Researcher: A tryptophan sits amid the helices that form this site on an HTH-type transcriptional regulator from Bacillota.

The target sequence is: MNQKEKLENARARFIDSMAQNMNLYGITPSVGRLYGLLYFNQQPMTLDSMKDELGMSKTSMSTSVRQLQELKMVEKVWKKGTRKDLYQSLDDWYETFSDLFSVKWRAGISLNMTTIERNLKELEEIIEDSETSLEIKEAAKMDKEKLMYALEYYDWLTRLVDSIESKEIFDFIPKQVDKS

The starting minibinder, 66 residues long, is: SKKGMSDEELMKLFELFMKPFNYMFDNGDLFSAALKSEEGKRKLKKFFDMMDEMLEFLMKMLKANQ

The two are predicted to dock like this:
């Protein structure tokens, strides 16, 4: 295997790994490969150039680029002397993945806290019902305590997500930018 | 020891953060399930094992930068 093939294989493996991580966030592998193309390209690209490299339709490419723009992973740039839109990757992964994580986790925490709060309300109704046996009331009280602990745990997770979203976490775990 | 979190460590951290989220999404209301069955309790424990793995890695990164 020659050195050019080794370089291309290493890039492909990294792009595939990145696409798999992005797929955890609901980004399809083809959109992830588009990001990888832009990440390794030395200059911004037009939609036509991107679609030719990836063998996609212009409509599919435009939709994919718009998705990446909404995720702040790709930006449109202007270049003197051209009227076509140019696109390039945003290379600050600390910013990009902190934002992706925060959006997903905040949504998941909120959903679970809503479910716990609904269950707590149902347990409180059982505890307060005069026709419910003492045995069932005591079981409901024990369950209520466990769900209250779970709610406190999710409240702590919310604060963890807040620190990642605000980038405050990097005051405690600095970025590795001064080792390049 | 290292100064700061590399890109590879960042990707690992976010992988470890997303594993319990995806598990929770795929398996529904884990806390209610744990109240109802031994299988639900095992699922909730697996969720917390994933959370512990994530927190252990996070604490490792914090210690390396203290």
């Amino acid at each position: 295997m020659n050195q050019k093939e080794k370089l291309e294989n290493a890039r492909a493996r990294f792009i595939d790994s990145m696409a798999q991580n992005m797929n955890l966030y609901g980004i399809t592998p083809s959109v992830g490969r588009l990001y990888g193309l832009l990440y390794f390209n030395q200059q911004p690209m037009t939609l036509d150039s991107m679609k030719d490299e990836l063998g996609m339709s212009k409509t599919s490419m435009s939709t994919s680029v718009r998705q990446l723009q909404e995720l702040k992973m790709v930006e449109k740039v202007w270049k003197k002397g051209t009227r076509k839109d140019l696109y390039q990757s945003l290379d600050d992964w600390y910013e990009t993945f902190s934002d992706l994580f925060s959006v997903k986790w905040r949504a998941g925490i909120s959903l679970n806290m809503t479910t716990i709060e609904r269950n707590l309300k149902e347990l409180e109704e059982i505890i307060e019902d005069s026709e419910t046996s003492l045995e069932i009331k005591e079981a409901a009280k024990m369950d209520k305590e466990k769900l209250m602990y779970a709610l406190e745990y999710y409240d702590w997770l919310t604060r963890l997500v807040d620190s990642i979203e605000s980038k405050e976490i990097f005051d405690f775990i600095p970025k590795q930018v001064d080792k390049s | 020891s290292k100064k700061g979190m590399s890109d590879e460590e960042l990707m690992k951290l976010f992988e470890l953060f997303m594993k319990p989220f995806n598990y929770m999404f795929d398996n529904g209301d884990l806390f209610s399930a744990a109240l109802k069955s031994e299988e639900g309790k095992r699922k909730l424990k697996k969720f917390f094992d994933m959370m512990d793995e994530m927190l252990e890695f996070l604490m490792k990164m914090l210690k390396a930068n203290q």

Modeller: That is Trp105, which meets the first of the binder's three helices. Any residue numbered above 66 belongs to the target. All structures and effects here come from computational predictions, not measurements.

Researcher: Take K2T/F17V. Binder Lys2 has no lasting contact, while Phe17 lies against Phe101 and Ile164 and has a backbone hydrogen bond with Trp105. Is this predicted to bind better than the start?

Modeller: No, it is a poorer predicted binder, so the start remains our baseline, the best design so far. No reliable pose emerges. Valine may be too short to replace the ring, though the mutations aren't separated.

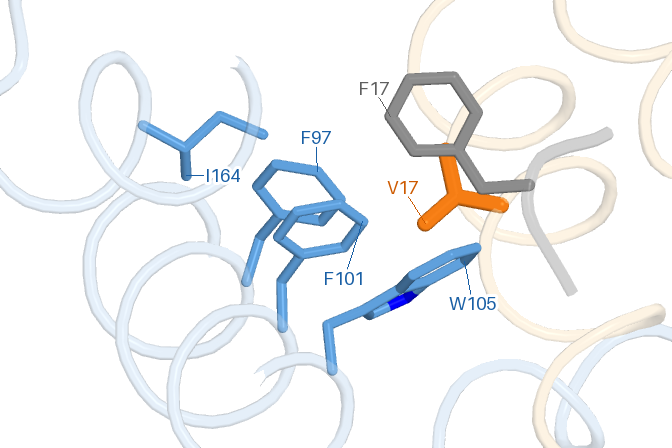
F17V beside target Phe101, Trp105 and Ile164, with the old side chain gray, the new one orange and target residues blue. Dashes in these pictures mark polar contacts in a single prediction; the text goes by what most predictions agree on, which may be fewer bonds.

Researcher: In K3D/M5L, binder Lys3 grazes Gln176 and Lys179. Its loop neighbor Met5 touches Phe170 and Ile173, with backbone hydrogen bonds to Tyr94, Pro174 and Gln176. How does this variant rank?

Modeller: Below the baseline in predicted binding. Its placement is uncertain, so contacts can't show whether the charge reversal or leucine's shape is responsible.

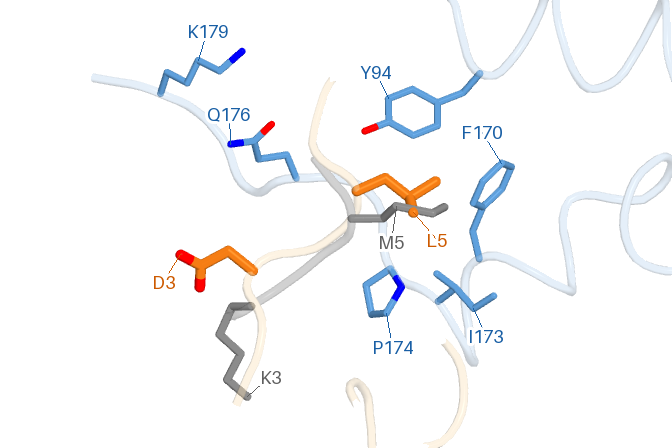
M5L and K3D near target Phe170, Ile173, Gln176 and Lys179.

Researcher: F14Y/E15R changes binder Phe14, which rests on Phe97, Ser98 and Phe101, and binder Glu15, which brushes target Leu24. Does predicted affinity rise?

Modeller: No, it is predicted to fall, and the pose is unresolved. A hydroxyl might be awkward among those rings, but arginine could equally be the cause.

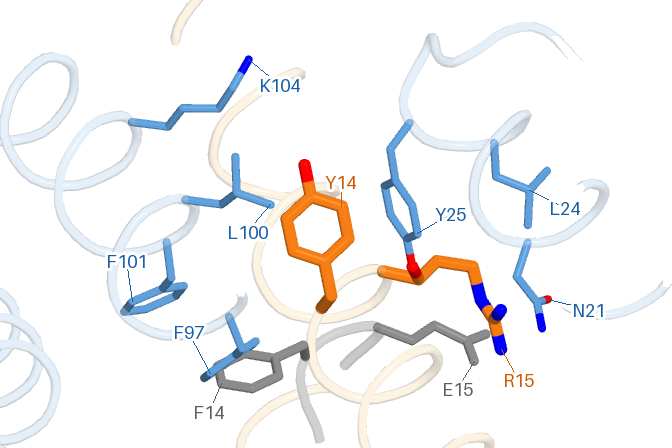
F14Y and E15R near target Leu24, Phe97 and Phe101.

Researcher: F14H/F21W changes that same ring and binder Phe21, which meets Lys104, Trp105 and Gly108. Is it a better binder?

Modeller: No, it is modelled as poorer, with no dependable placement. Histidine is more polar and tryptophan bulkier than phenylalanine, and either could disturb the fit.

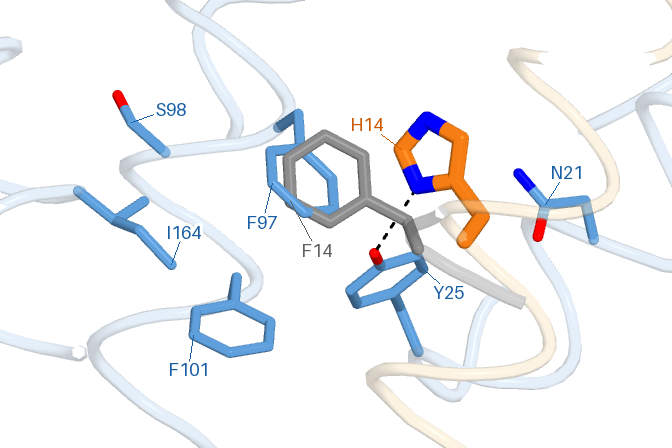
F14H beside target Phe97, Ser98 and Phe101.

Researcher: For M18W/F31I, binder Met18 touches target Leu24, Tyr25 and Lys104, and binder Phe31, in helix 2, touches Ala150 and Tyr154. Where does it rank?

Modeller: Below the baseline in the prediction, without a clear pose. A rigid indole might crowd the first patch, or isoleucine might cover the second less well.

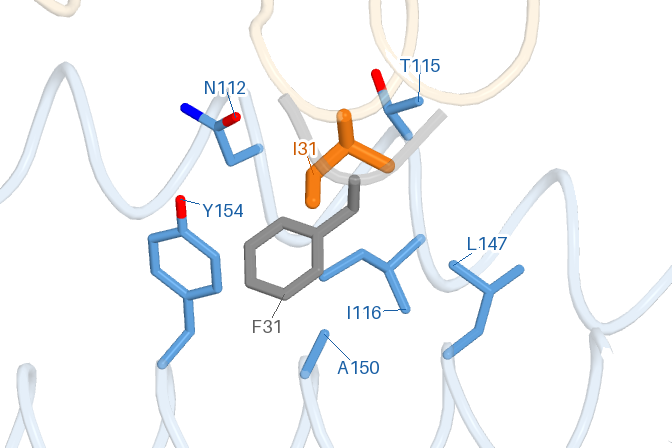
F31I near target Leu147, Ala150 and Tyr154.

Researcher: L10Y/N65Q alters binder Leu10, against Trp93 and Tyr94, and Asn65, in helix 3 against Ile173 and Pro174. Is there an affinity gain?

Modeller: No, computed affinity drops. Both side chains grow, but with no trustworthy pose the cause stays open.

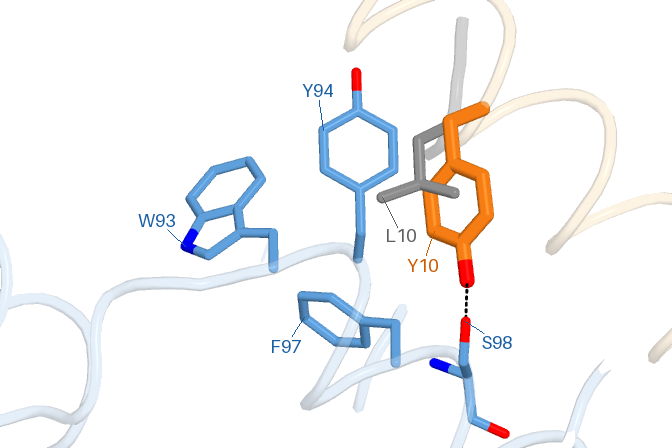
L10Y beside target Trp93 and Tyr94.

Researcher: K3R/M5I returns to the binder's Lys3, near Gln176 and Lys179, and Met5, on Phe170 and Ile173. Does this version bind better?

Modeller: Yes, it is the better predicted binder and becomes the baseline. Arg3 only skims Gln176. Ile5 keeps Ile173 and the backbone bonds to Tyr94 and Pro174, but loses Phe170 and Gln176. Its branching near the backbone may steady the extended loop in a way leucine's wouldn't, though neither mutation is isolated.

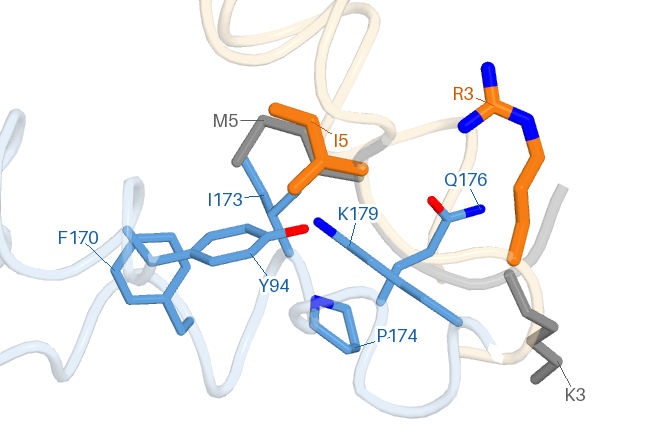
M5I and K3R near target Tyr94, Ile173, Pro174 and Gln176.

Researcher: F21G removes a helix 1 ring that now rests on Lys104 and Trp105. How should it rank?

Modeller: Above the baseline in predicted binding, so it is carried forward. Gly21 hardly touches either residue, but binder Met24 gains Ile109, Phe25 gains Ala107, and Gly28 gains a backbone bond to Asn112. Some contacts go, including Ile5's bond to Tyr94. Glycine usually destabilizes helices, yet removing bulk here probably lets neighboring residues settle against the target.

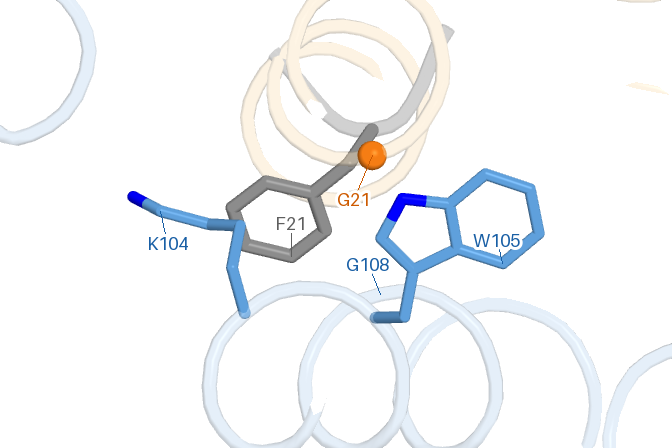
F21G facing target Lys104, Trp105 and Gly108.

Researcher: In F17Y/L30R, binder Phe17 sits on Phe101 and Ile164, and Leu30 has a backbone bond to Asn112. Does affinity improve?

Modeller: No, predicted affinity falls sharply, and no convincing pose remains. Burying a hydroxyl in that nonpolar patch could be costly, though the new charge may contribute.

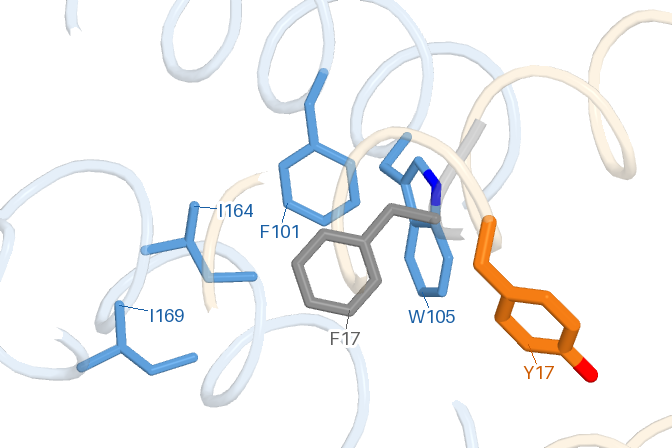
F17Y, laid onto the earlier design's pose, near target Phe101, Trp105 and Ile164.

Researcher: L10Q/L35F changes binder Leu10, on Trp93 and Tyr94, and Leu35, in helix 2 against Asp143, Lys146 and Leu147. Is this a better binder?

Modeller: No, it is expected to be poorer. Phe35 keeps the same partners, while Gln10 scarcely engages the two aromatics. Lost hydrophobic packing there is a plausible reason.

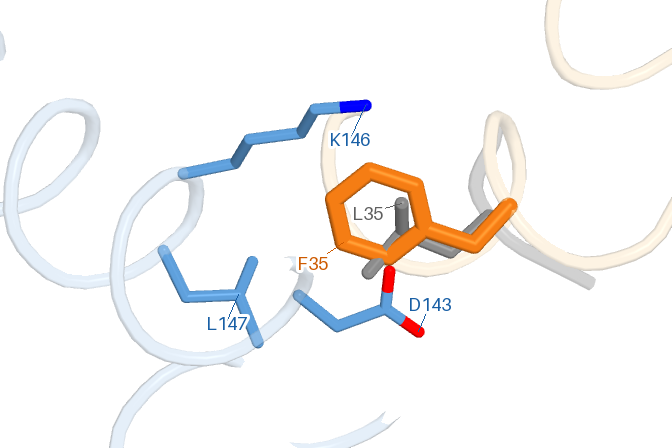
L35F beside target Asp143, Lys146 and Leu147.

Researcher: With E15N/P20I, binder Glu15 touches target Leu24 and has a backbone bond to target Asn21, while binder Pro20 leans on Trp105. Where does it place?

Modeller: Above the baseline in the prediction, and both mutations are kept. Asn15 contacts target Asn21 and Leu24 and hydrogen bonds to target Tyr25. Ile20 stays on Trp105, and binder Asp7 gains a salt bridge with Lys175. Replacing proline may regularize helix 1, but the credit can't be divided.

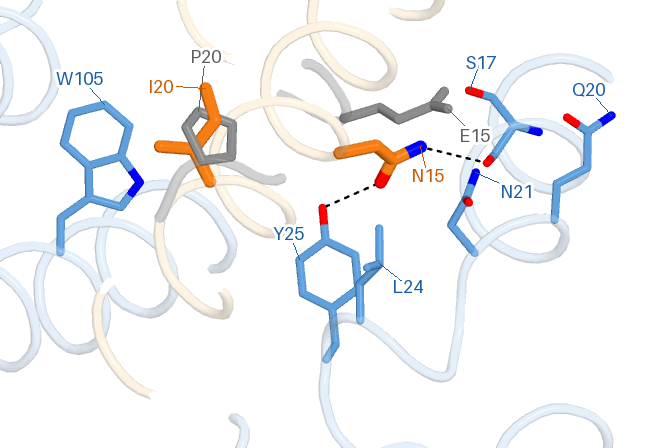
E15N and P20I near target Asn21, Leu24, Tyr25 and Trp105.

Researcher: F25Y/M51F alters binder Phe25, on Lys104 and Ala107, and Met51, in helix 3 on Leu157. Does it gain affinity?

Modeller: No, predicted affinity is about unchanged, so the baseline stays. Binder Tyr25 adds Gly108 and Leu111, and Phe51 adds Trp156, but the wider contact brings no evident benefit.

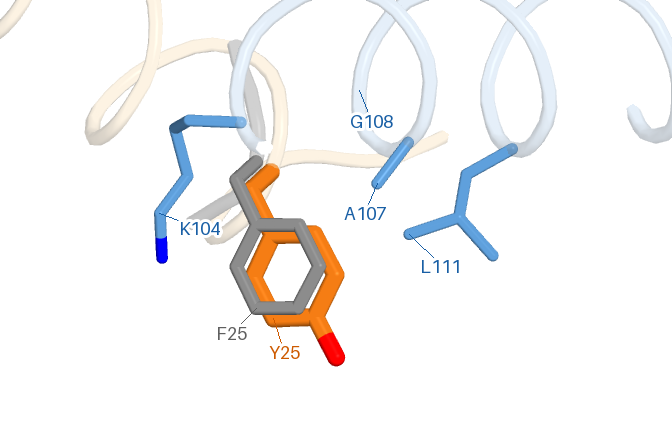
F25Y beside target Lys104, Ala107, Gly108 and Leu111.

Researcher: S32Y replaces the binder's helix 2 serine that hydrogen bonds to Asn119. Is that version better?

Modeller: No, they are predicted to be on par, and serine stays. Tyr32 keeps the bond and lies against Asn119, while binder Asp29 loses Thr115. The ring seems to find little nonpolar surface to bury.

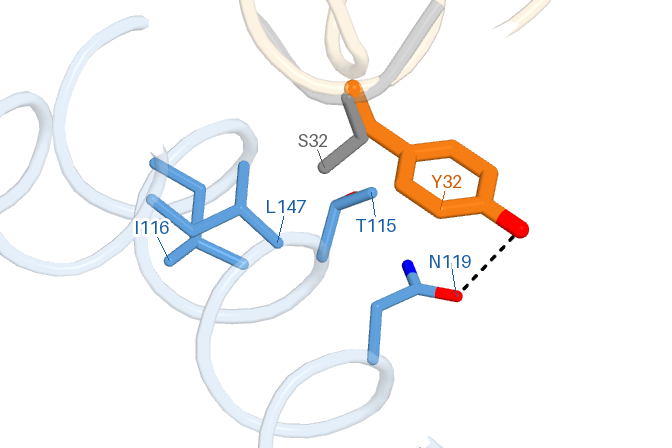
S32Y near target Thr115, Ile116, Asn119 and Leu147.

Researcher: N15E/S32V changes that serine, bonded to Asn119, and reverts binder Asn15, which meets target Asn21, Leu24 and Tyr25. How does it rank?

Modeller: Above the baseline in modelled binding, and it takes over. Glu15 has just a backbone bond to target Asn21. Val32 trades the hydrogen bond for packing against Thr115, Ile116, Asn119 and Leu147. A compact nonpolar group probably suits this patch better than serine or tyrosine, although the reversion may also matter.

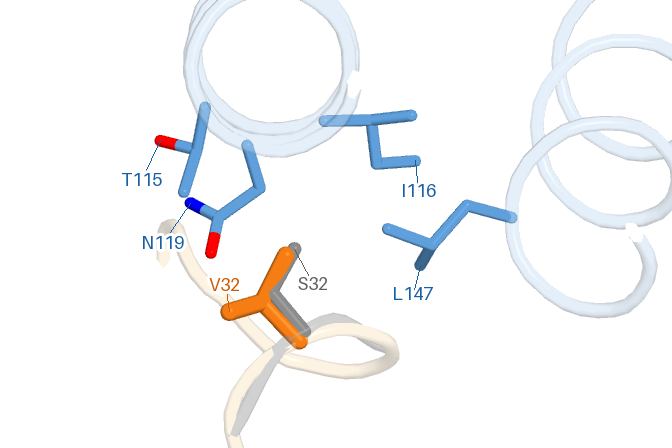
S32V near target Thr115, Ile116, Asn119 and Leu147.

Researcher: In I5S/I20M, binder Ile5 now touches Phe170, Ile173 and Lys175 and pairs its backbone with Pro174 and Gln176. Ile20 rests on Trp105. Does affinity increase?

Modeller: No, computed affinity drops steeply. Met20 still reaches Trp105, but Ser5 holds no stable contact, binder Leu10 loses Trp93, and binder Glu8 loses its salt bridge with target Arg13. That suggests a hydrophobic side chain at position 5 anchors the loop and the start of helix 1.

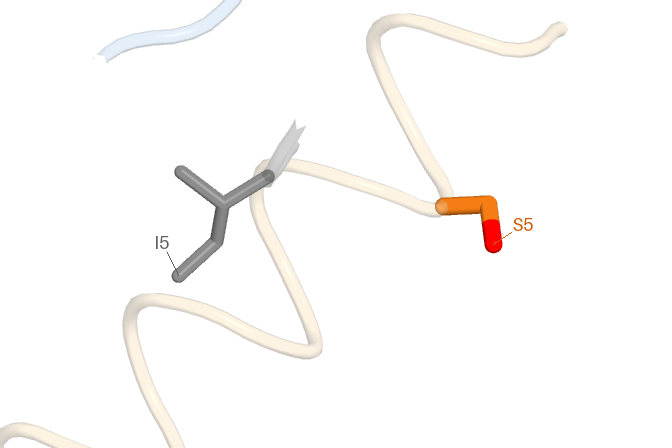
I5S, with the old binder laid onto the new pose and no target residue close enough to draw.

Researcher: F17Y/M61I changes binder Phe17, against Phe101 and Ile164, and Met61, in helix 3 against Ile173. Is it a better binder?

Modeller: No, it is predicted to be far poorer and can't be placed reliably. Both variants containing Tyr17 fare very badly with different partners, which points toward the hydroxyl without isolating it.

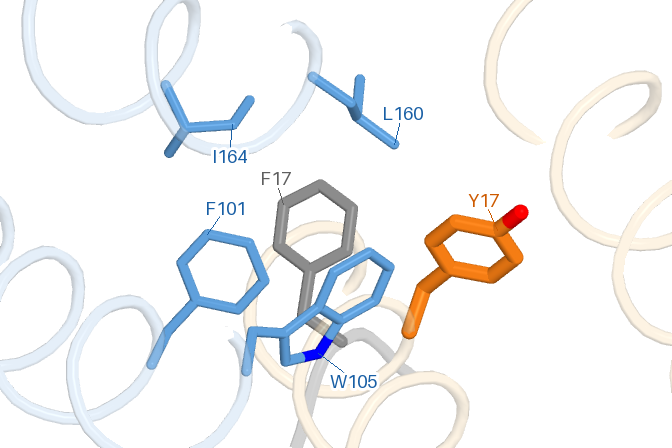
F17Y, laid onto the earlier design's pose, near target Phe101, Trp105, Leu160 and Ile164.

Researcher: For D7T/F25Q, binder Asp7 touches target Phe14 and Trp93, and binder Phe25 covers Lys104, Ala107 and Gly108. Where does it stand?

Modeller: Level with the baseline in the prediction, so it isn't adopted. Thr7 keeps both partners. Gln25 loses Gly108 but hydrogen bonds to Lys104, which may offset the missing ring.

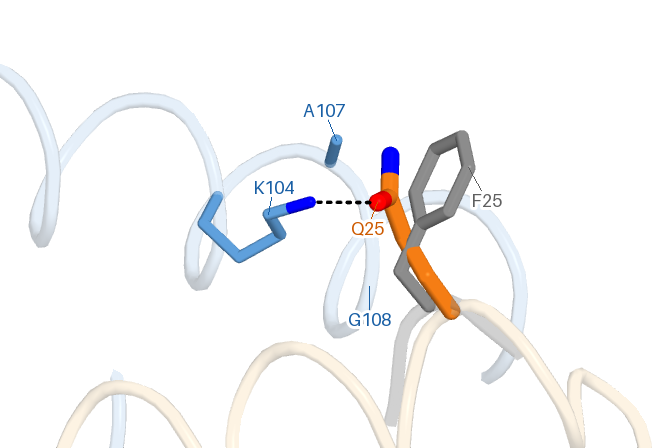
F25Q beside target Lys104, Ala107 and Gly108.

Researcher: F14N/K36T replaces binder Phe14, now among Trp93, Tyr94, Phe97, Ser98, Phe101 and Ile164, and Lys36, which just brushes Asn119. Is affinity gained?

Modeller: No, predicted affinity is about the same, and the baseline holds. Thr36 has no persistent contact. Asn14 keeps Phe97 and hydrogen bonds to target Asn21 and Tyr25, perhaps compensating for lost packing. Tyrosine and histidine may not fit that geometry, but they came with other mutations on an earlier baseline.

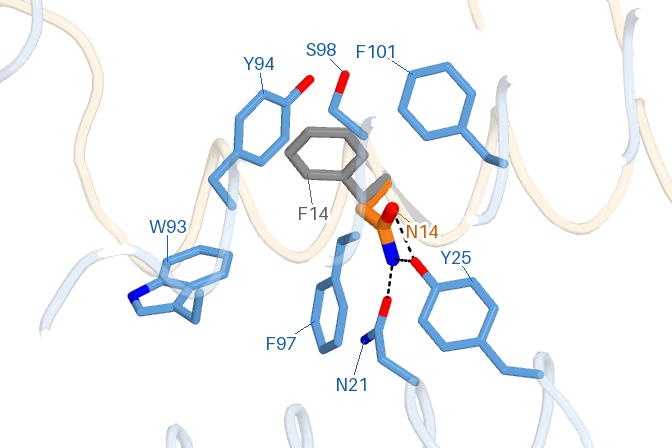
F14N among target Asn21, Tyr25, Trp93, Phe97 and Phe101.

Researcher: Which design is best overall?

Modeller: The one carrying K3R/M5I/P20I/F21G/S32V, with binder Glu15 restored. It is predicted to bind far better than the start, with a confidently modelled interface.

Its sequence is: SKRGISDEELMKLFELFMKIGNYMFDNGDLFVAALKSEEGKRKLKKFFDMMDEMLEFLMKMLKANQ

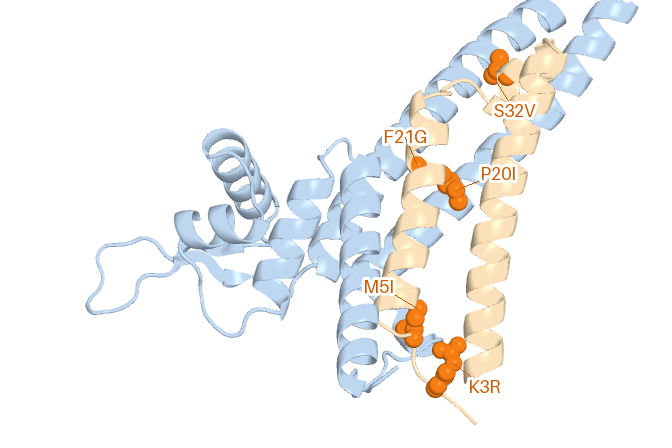
The whole final complex, with the target pale blue, the binder pale orange and side chains that differ from the start as orange spheres.

Researcher: What does this target want from a binder?

Modeller: The predictions favor a long hydrophobic face with carefully sized side chains. On the binder, that means Ile5 against Phe170 and Ile173, its backbone paired with the target's loop, then nonpolar Leu10 and Met11 around Trp93, and Phe17 on Phe101 and Ile164. Around Trp105, they favor binder Ile20 and Met24 with glycine at 21. In helix 2, compact Val32 meets Ile116 and Leu147 while Phe31 covers Ala150 and Tyr154. Helix 3 adds nonpolar contacts along Tyr153, Trp156 and Ile173.

Binder positions 14 and 25 appear to tolerate amides that find hydrogen bond partners. The predictions disfavor polar residues at 5 and 10, tyrosine or valine at 17, and bulky rings at 21. Most of these preferences are inferred from paired mutations, and only F21G shows a predicted gain on its own.